The starting design was a 63-residue minibinder, two helices joined by a loop, modelled against PhoU, a phosphate-specific transport system accessory protein from Pseudomonas sp. IPO3749.

Target sequence: METRHIGNQVRVMIHDALDAFARLDVDQALRVLLADADIDREYQSATRTLMTYMIEDPRHISRVINVMWVLRSLERIGDHARNISEQVIYMVKGLDVRHTSVDEIEQKVQR

Starting design: DFASLFMEDIRELLKELKKALKKGKNGNPPSSRPVKKLLRKVAEELDKAEAALEAIEEEDDDD

Predicted starting complex, target first:
């Protein structure tokens, strides 16, 4: 359940980040940054659930480890989509936003 | 199932964008180099996810 949701979100993020790059669309790039925060929270929640599942029945250890590897790869892909979107903002507005909250970025882009 | 469709969609999107960037139509080489590097990293992560998915499928087949 959570793995499918995370995968769908990451697919949309990659598509939107690449589209924002092609169009130099700062607003679309900002939406990708917002989606990445959701991915981080869902990844942490899914990891905790998988660890509980493994503790309850150790026969699941091998399967849980491989599912966790899939989730880690999905989270890293989301990170790269965010980095692409940060590149768009830098190219258009000259703002390096790698360590800036989305709320601060929105204010700077408007001003 | 969903992982296979997701990975195929992303691989196809990456191929199309790499082709466009290589020809230099909408992305000049200097401005596109960080994005090309990030696309390569995405492809590497897809390979890792695919390997983990294959390991899960082999485990299920043994049961």

The binder's first helix laid Phe6, Asp9, Leu13 and Leu17 along the target's Gly7, Arg11, Ile14 and Leu18. Its second helix ran from Pro34, against target Gln87, through Val42 and Glu45, around target Ile77, to Ile56 and Glu59, near the target's Asn66 and Ser62. Every structure and every effect on binding described here was computed, not measured.

Round 1 introduced S32G+I56S, which was predicted to impair binding. Binder Ser32 had only grazed target Phe21, while Ile56 had packed against the target's Asn66 and Val67. The variant could not be placed with confidence. A small polar serine may have covered Val67 poorly, although glycine could also have loosened the loop.

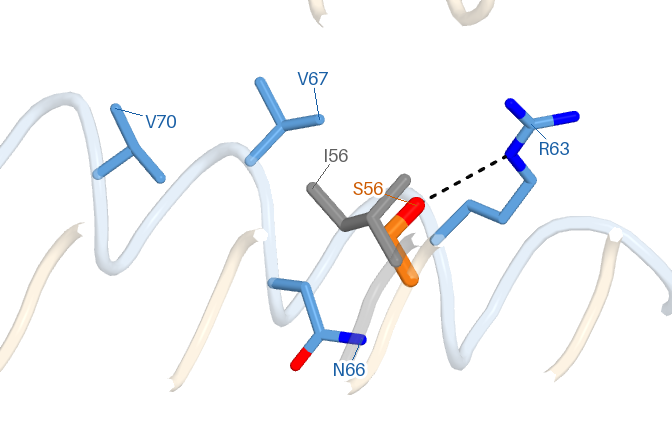
I56S near target Arg63, Asn66, Val67 and Val70, with the old side chain gray, the new one orange and target residues blue. The close-ups each come from a single predicted structure, whose polar contacts are dashed; only those that persist from model to model count as bonds in the text.

In round 2, K41T alone was predicted to weaken binding. Binder Lys41 had rested against target His80, and with threonine no reliable pose emerged. Threonine is shorter and less suited to a helix, so it may have lost both reach and local stability.

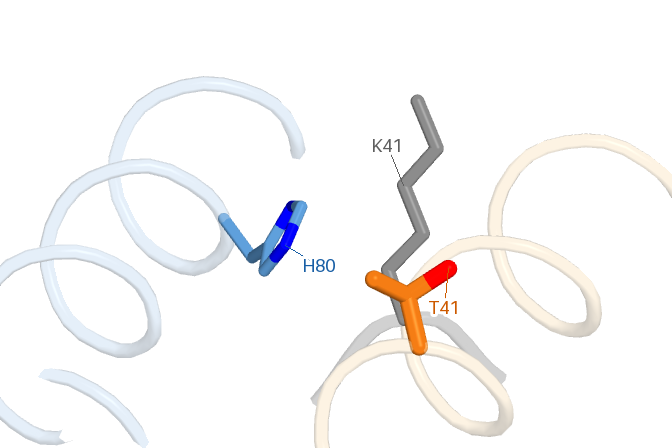
K41T beside target His80.

Round 3 tried A49H+I56L, and the variant was less likely to bind, by the model. Binder Ala49 had sat just within reach of the target's Val70 and Ser73, where a histidine ring might have been crowded. Leucine kept position 56 hydrophobic but altered its branching. With the pose uncertain, neither explanation could be checked.

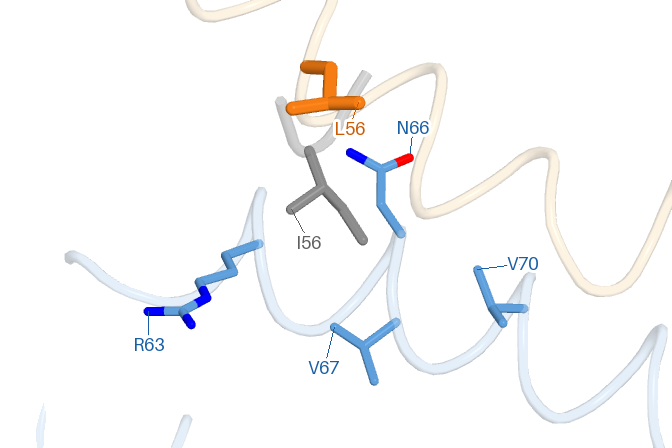
I56L laid onto the earlier design's pose, with target Arg63, Asn66, Val67 and Val70.

V42I+E59G, in round 4, left predicted binding about level. Binder Ile42 retained valine's contacts with target Ile77 and His80, but not with Ile14. Gly59 gave up glutamate's packing on target Ser62 and its hydrogen bond to the Arg63 backbone. Those contacts seemed dispensable, unless the isoleucine compensated. The starting sequence remained the working design.

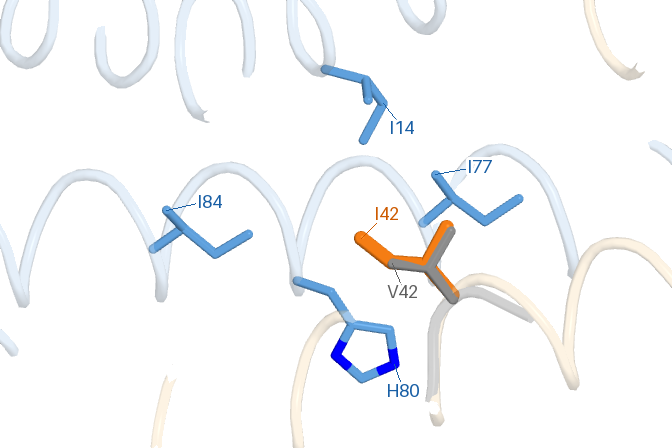
V42I among target Ile14, Ile77, His80 and Ile84.

Round 5 combined E45K+I56T and was predicted to diminish binding sharply. Binder Glu45 had hydrogen-bonded to target Ser73 and packed against Arg76 and Ile77. Lysine would bring a positive charge near that arginine, while threonine would offer target Val67 less hydrophobic surface than Ile56 had. Either could explain why the model found no dependable pose.

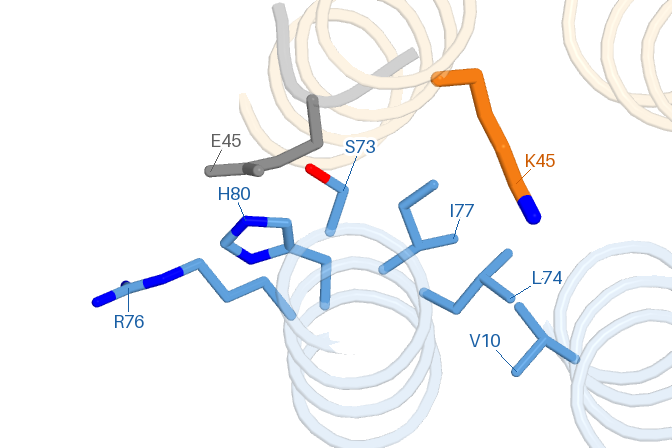
E45K laid onto the earlier design's pose, with target Val10, Ser73, Leu74, Arg76, Ile77 and His80.

Round 6 brought F6E+L17I, which was predicted to improve binding and became the working design. Binder Phe6 had packed on the target's Gly7 and Leu74; Glu6 instead lay against Met1 and Thr3, hydrogen-bonding to the threonine. Binder residue 17 moved from target Leu18 to Arg11 and Ile14. The binder's Phe2, Leu13 and Glu16 also picked up target Leu50, Asn8 and Arg11, respectively. The first helix appeared to have reseated, though neither change could be credited alone.

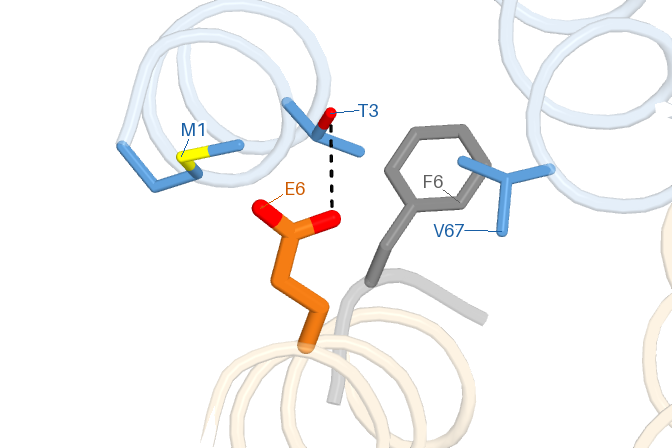
F6E with target Met1, Thr3 and Val67, the old binder laid onto the new pose.

In round 7, E6L+E59D was predicted to be harmful. Binder Leu6 packed on target Thr3 and Val67 but could not supply glutamate's hydrogen bond. The shorter Asp59 scarcely reached the target's Ser62 and Arg63, losing hydrogen bonds to both, and binder Ile10 left target Thr3. Weaker polar anchoring was a plausible cause, although glycine at 59 had been tolerated in round 4.

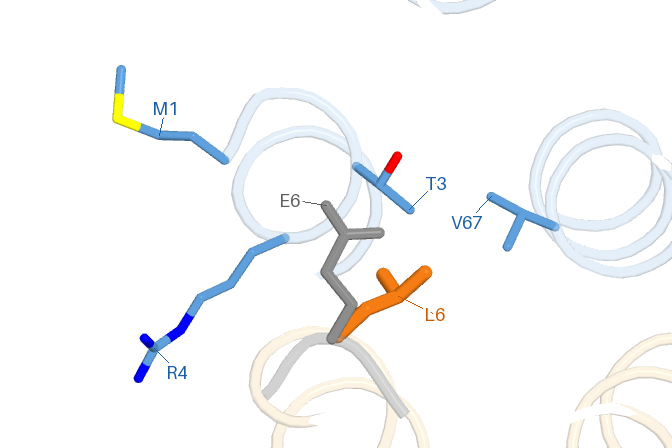
E6L near target Met1, Thr3, Arg4 and Val67.

Round 8 tested S32A+P34A, and binding was predicted to weaken greatly. In the working design, binder Ser32 lay against target Phe21 and Pro34 against target Gln87. The double alanine variant had no trustworthy pose. Serine and proline often help start a helix, so the changes may have disturbed the turn into the second helix as well as its contacts.

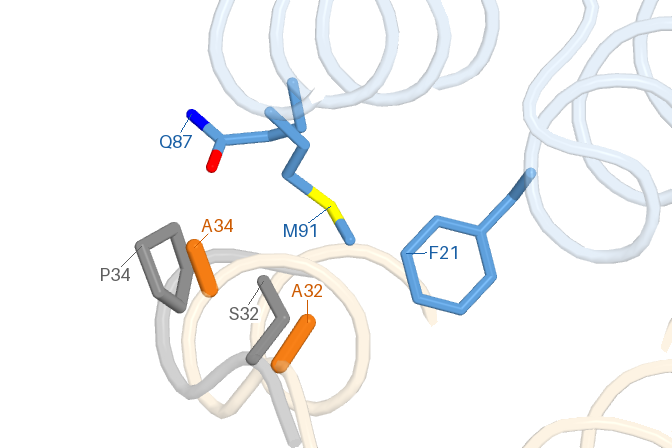
S32A+P34A with target Phe21, Gln87 and Met91.

E6D+P34R followed in round 9 and was predicted to be harmless, with no clear gain. Binder Asp6 lost the hydrogen bond to target Thr3 and only brushed Arg4, while Arg34 took over proline's packing on target Gln87. Elsewhere, new contacts with the target's Tyr53 and Ala22 accompanied losses at Arg63 and Val70. Neither the Thr3 bond nor Pro34 looked indispensable, and the working design stood.

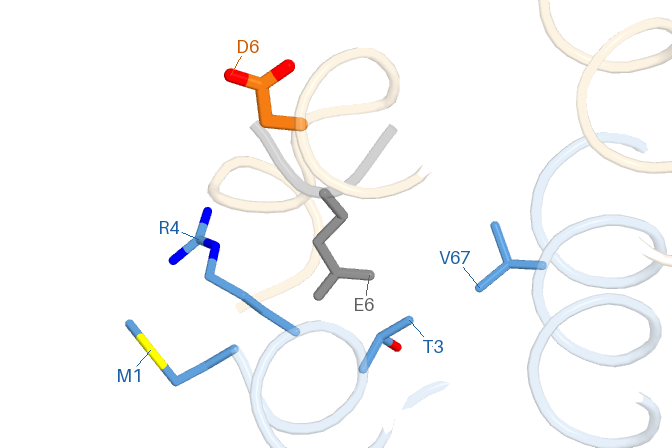
E6D near target Met1, Thr3, Arg4 and Val67.

Round 10 made L13I+E59Q, which was predicted to strengthen binding and was carried forward. Binder Ile13 met the same target residues as leucine had: Gly7, Asn8 and Arg11. The uncharged Gln59 kept the hydrogen bond to target Ser62 but dropped the one to the Arg63 backbone. The binder's Ala3, Ile10 and Ala52 also lost packing, so the contacts did not explain the gain.

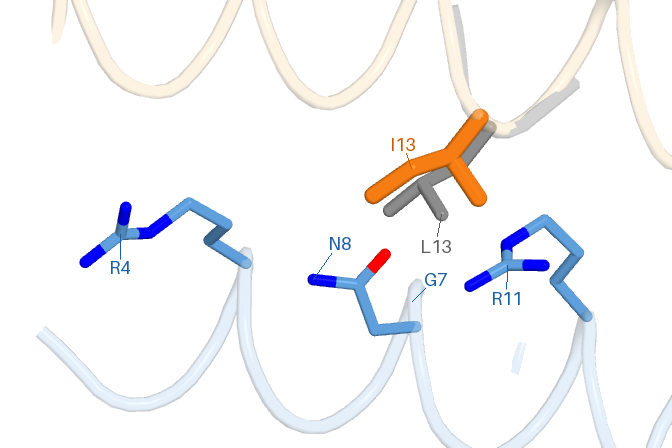
L13I beside target Arg4, Gly7, Asn8 and Arg11.

In round 11, L5E by itself was predicted to boost binding, and it joined the working design. Binder Leu5 had made no lasting target contact, and Glu5 came only to the edge of target Arg4. Nearby, however, the binder's Phe2 backbone and Ser4 gained hydrogen bonds to target Arg63, and Ile10 shifted from target Thr3 to Leu74. The benefit may have been indirect: glutamate suits the beginning of a helix and the vicinity of an arginine, and could have helped settle this segment.

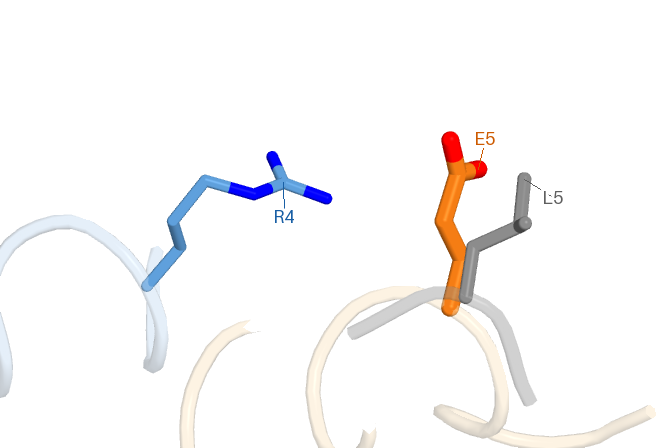
L5E near target Arg4.

With I56Q in round 12, the binder was far less likely to bind, by the model. Binder Ile56 had still been packed on the target's Asn66 and Val67, and glutamine left the pose unresolved. This isolated change suggested a need for isoleucine's compact hydrophobic shape. It fitted the earlier serine, leucine and threonine results, although each of those included another change.

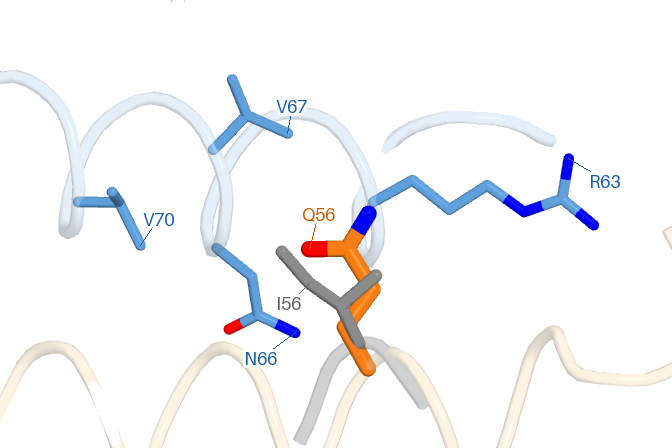
I56Q near target Arg63, Asn66, Val67 and Val70.

Round 13 paired D1M+A49G and was predicted to impair binding. Unlike Asp1, binder Met1 engaged the target, at Tyr53 and Val64, and the Gly49 backbone hydrogen-bonded to target Ser73. Other contacts formed along the binder's opening residues, but Ser4 lost its bond to target Arg63, Met7 left Val67 and Ile10 left Leu74. That trade may have been unfavorable, and glycine may also have destabilized the second helix.

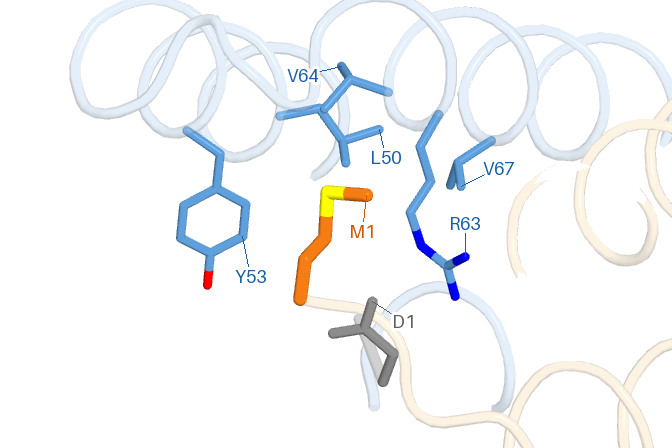
D1M with target Leu50, Tyr53, Arg63, Val64 and Val67, the old binder laid onto the new pose.

Round 14, D1M+L38N, was predicted to weaken binding. Binder Met1 reached target Tyr53, while Asn38 kept leucine's packing on target Asn83 and Ile84 and added hydrogen bonds to His80 and Asn83. The binder's Ser4, Met7 and Ile10 lost the same contacts as in round 13. This repetition pointed toward the shared D1M, though it was never tested alone.

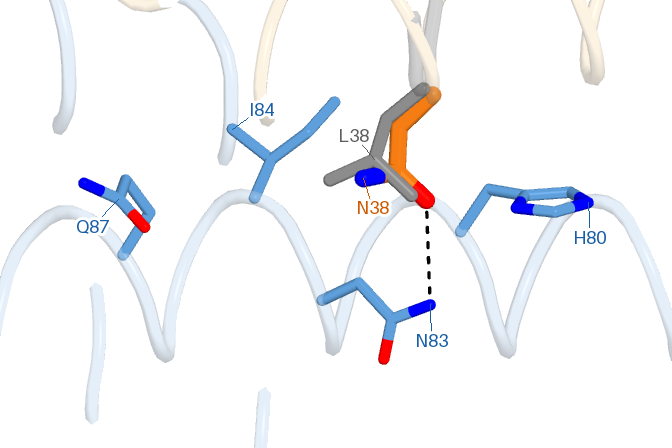
L38N among target His80, Asn83, Ile84 and Gln87.

In round 15, L38N+E45H made little difference to predicted binding and was not kept. Binder Asn38 again hydrogen-bonded to target His80 and Asn83. His45 stayed against the target's Arg76 and Ile77 but lost glutamate's hydrogen bond to Ser73 and salt bridge with Arg76. Binder Leu39 gained target Ile84 and Ile10 regained Thr3, while Pro30 left Ala22 and Leu24. Gains and losses may have cancelled, and the salt bridge did not appear essential here.

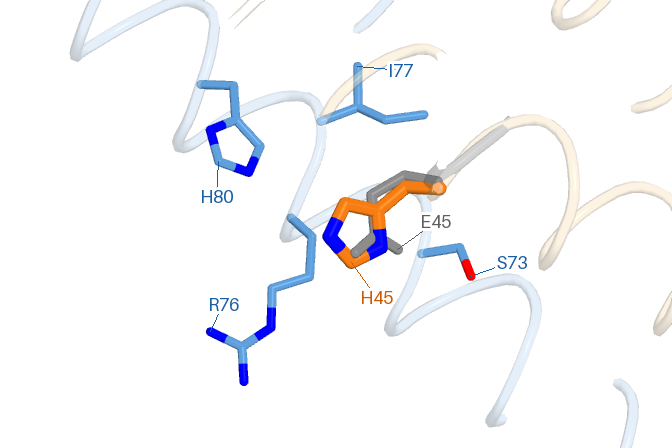
E45H with target Ser73, Arg76, Ile77 and His80.

Round 16 tried A55K, which was predicted to leave binding essentially unchanged and was not adopted. Binder Ala55 had only skimmed target Asn66, whereas the longer lysine packed against it. A flexible side chain at this apparently peripheral position seemed to add little.

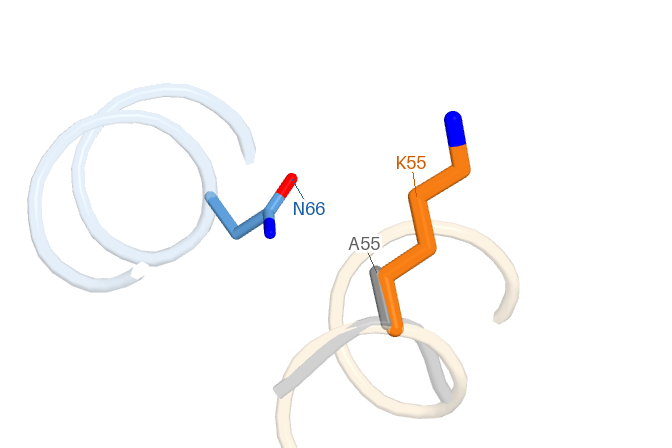
A55K beside target Asn66.

The best design overall was the one from round 11, carrying L5E+F6E+L13I+L17I+E59Q. It was predicted to bind far better than the starting design, with a confidently modelled interface.

Final design: DFASEEMEDIREILKEIKKALKKGKNGNPPSSRPVKKLLRKVAEELDKAEAALEAIEEQDDDD

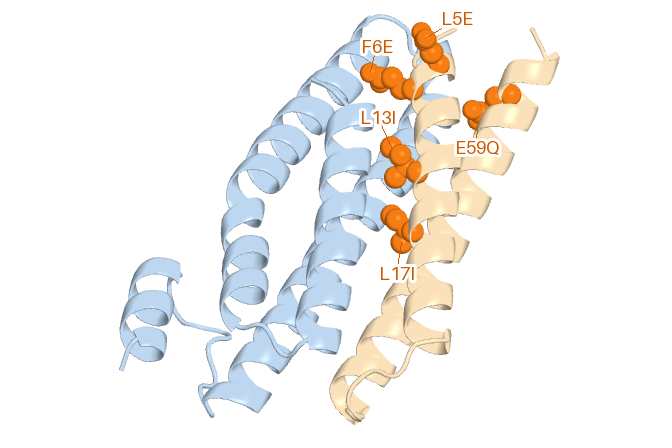
The whole final complex, with the target pale blue, the binder pale orange and side chains that differ from the start as orange spheres.

For this target, the predictions favored a hydrophobic strip with polar side chains at its edges. Binder Ile56, against target Asn66 and Val67, was the clearest requirement. Binder Ile10, Ile17, Val35, Leu39, Val42 and Leu46 covered the target's Ile14, Leu18, Phe21, Leu74, Ile77 and Ile84, although most were never varied alone. Long Lys41 was preferred to threonine beside target His80, and the binder's loop and adjoining helix start, including Ser32 and Pro34, lay against target Phe21 and Gln87.

On the first helix, the predictions favored glutamate at binder position 5 near target Arg4 and, as parts of paired changes, an acidic residue at 6 and isoleucines at 13 and 17. The best design also met target Arg63 with binder Phe2, Ser4 and Asp60, Ser62 with Gln59, and Arg76 with Glu45. The predictions argued against polar replacements at 56 and, less directly, against methionine at 1, leucine at 6, lysine at 45, histidine or glycine at 49, and alanines at 32 and 34 together. Extra contacts alone, such as those from positions 1, 38 and 55, brought no predicted gain in the variants tried.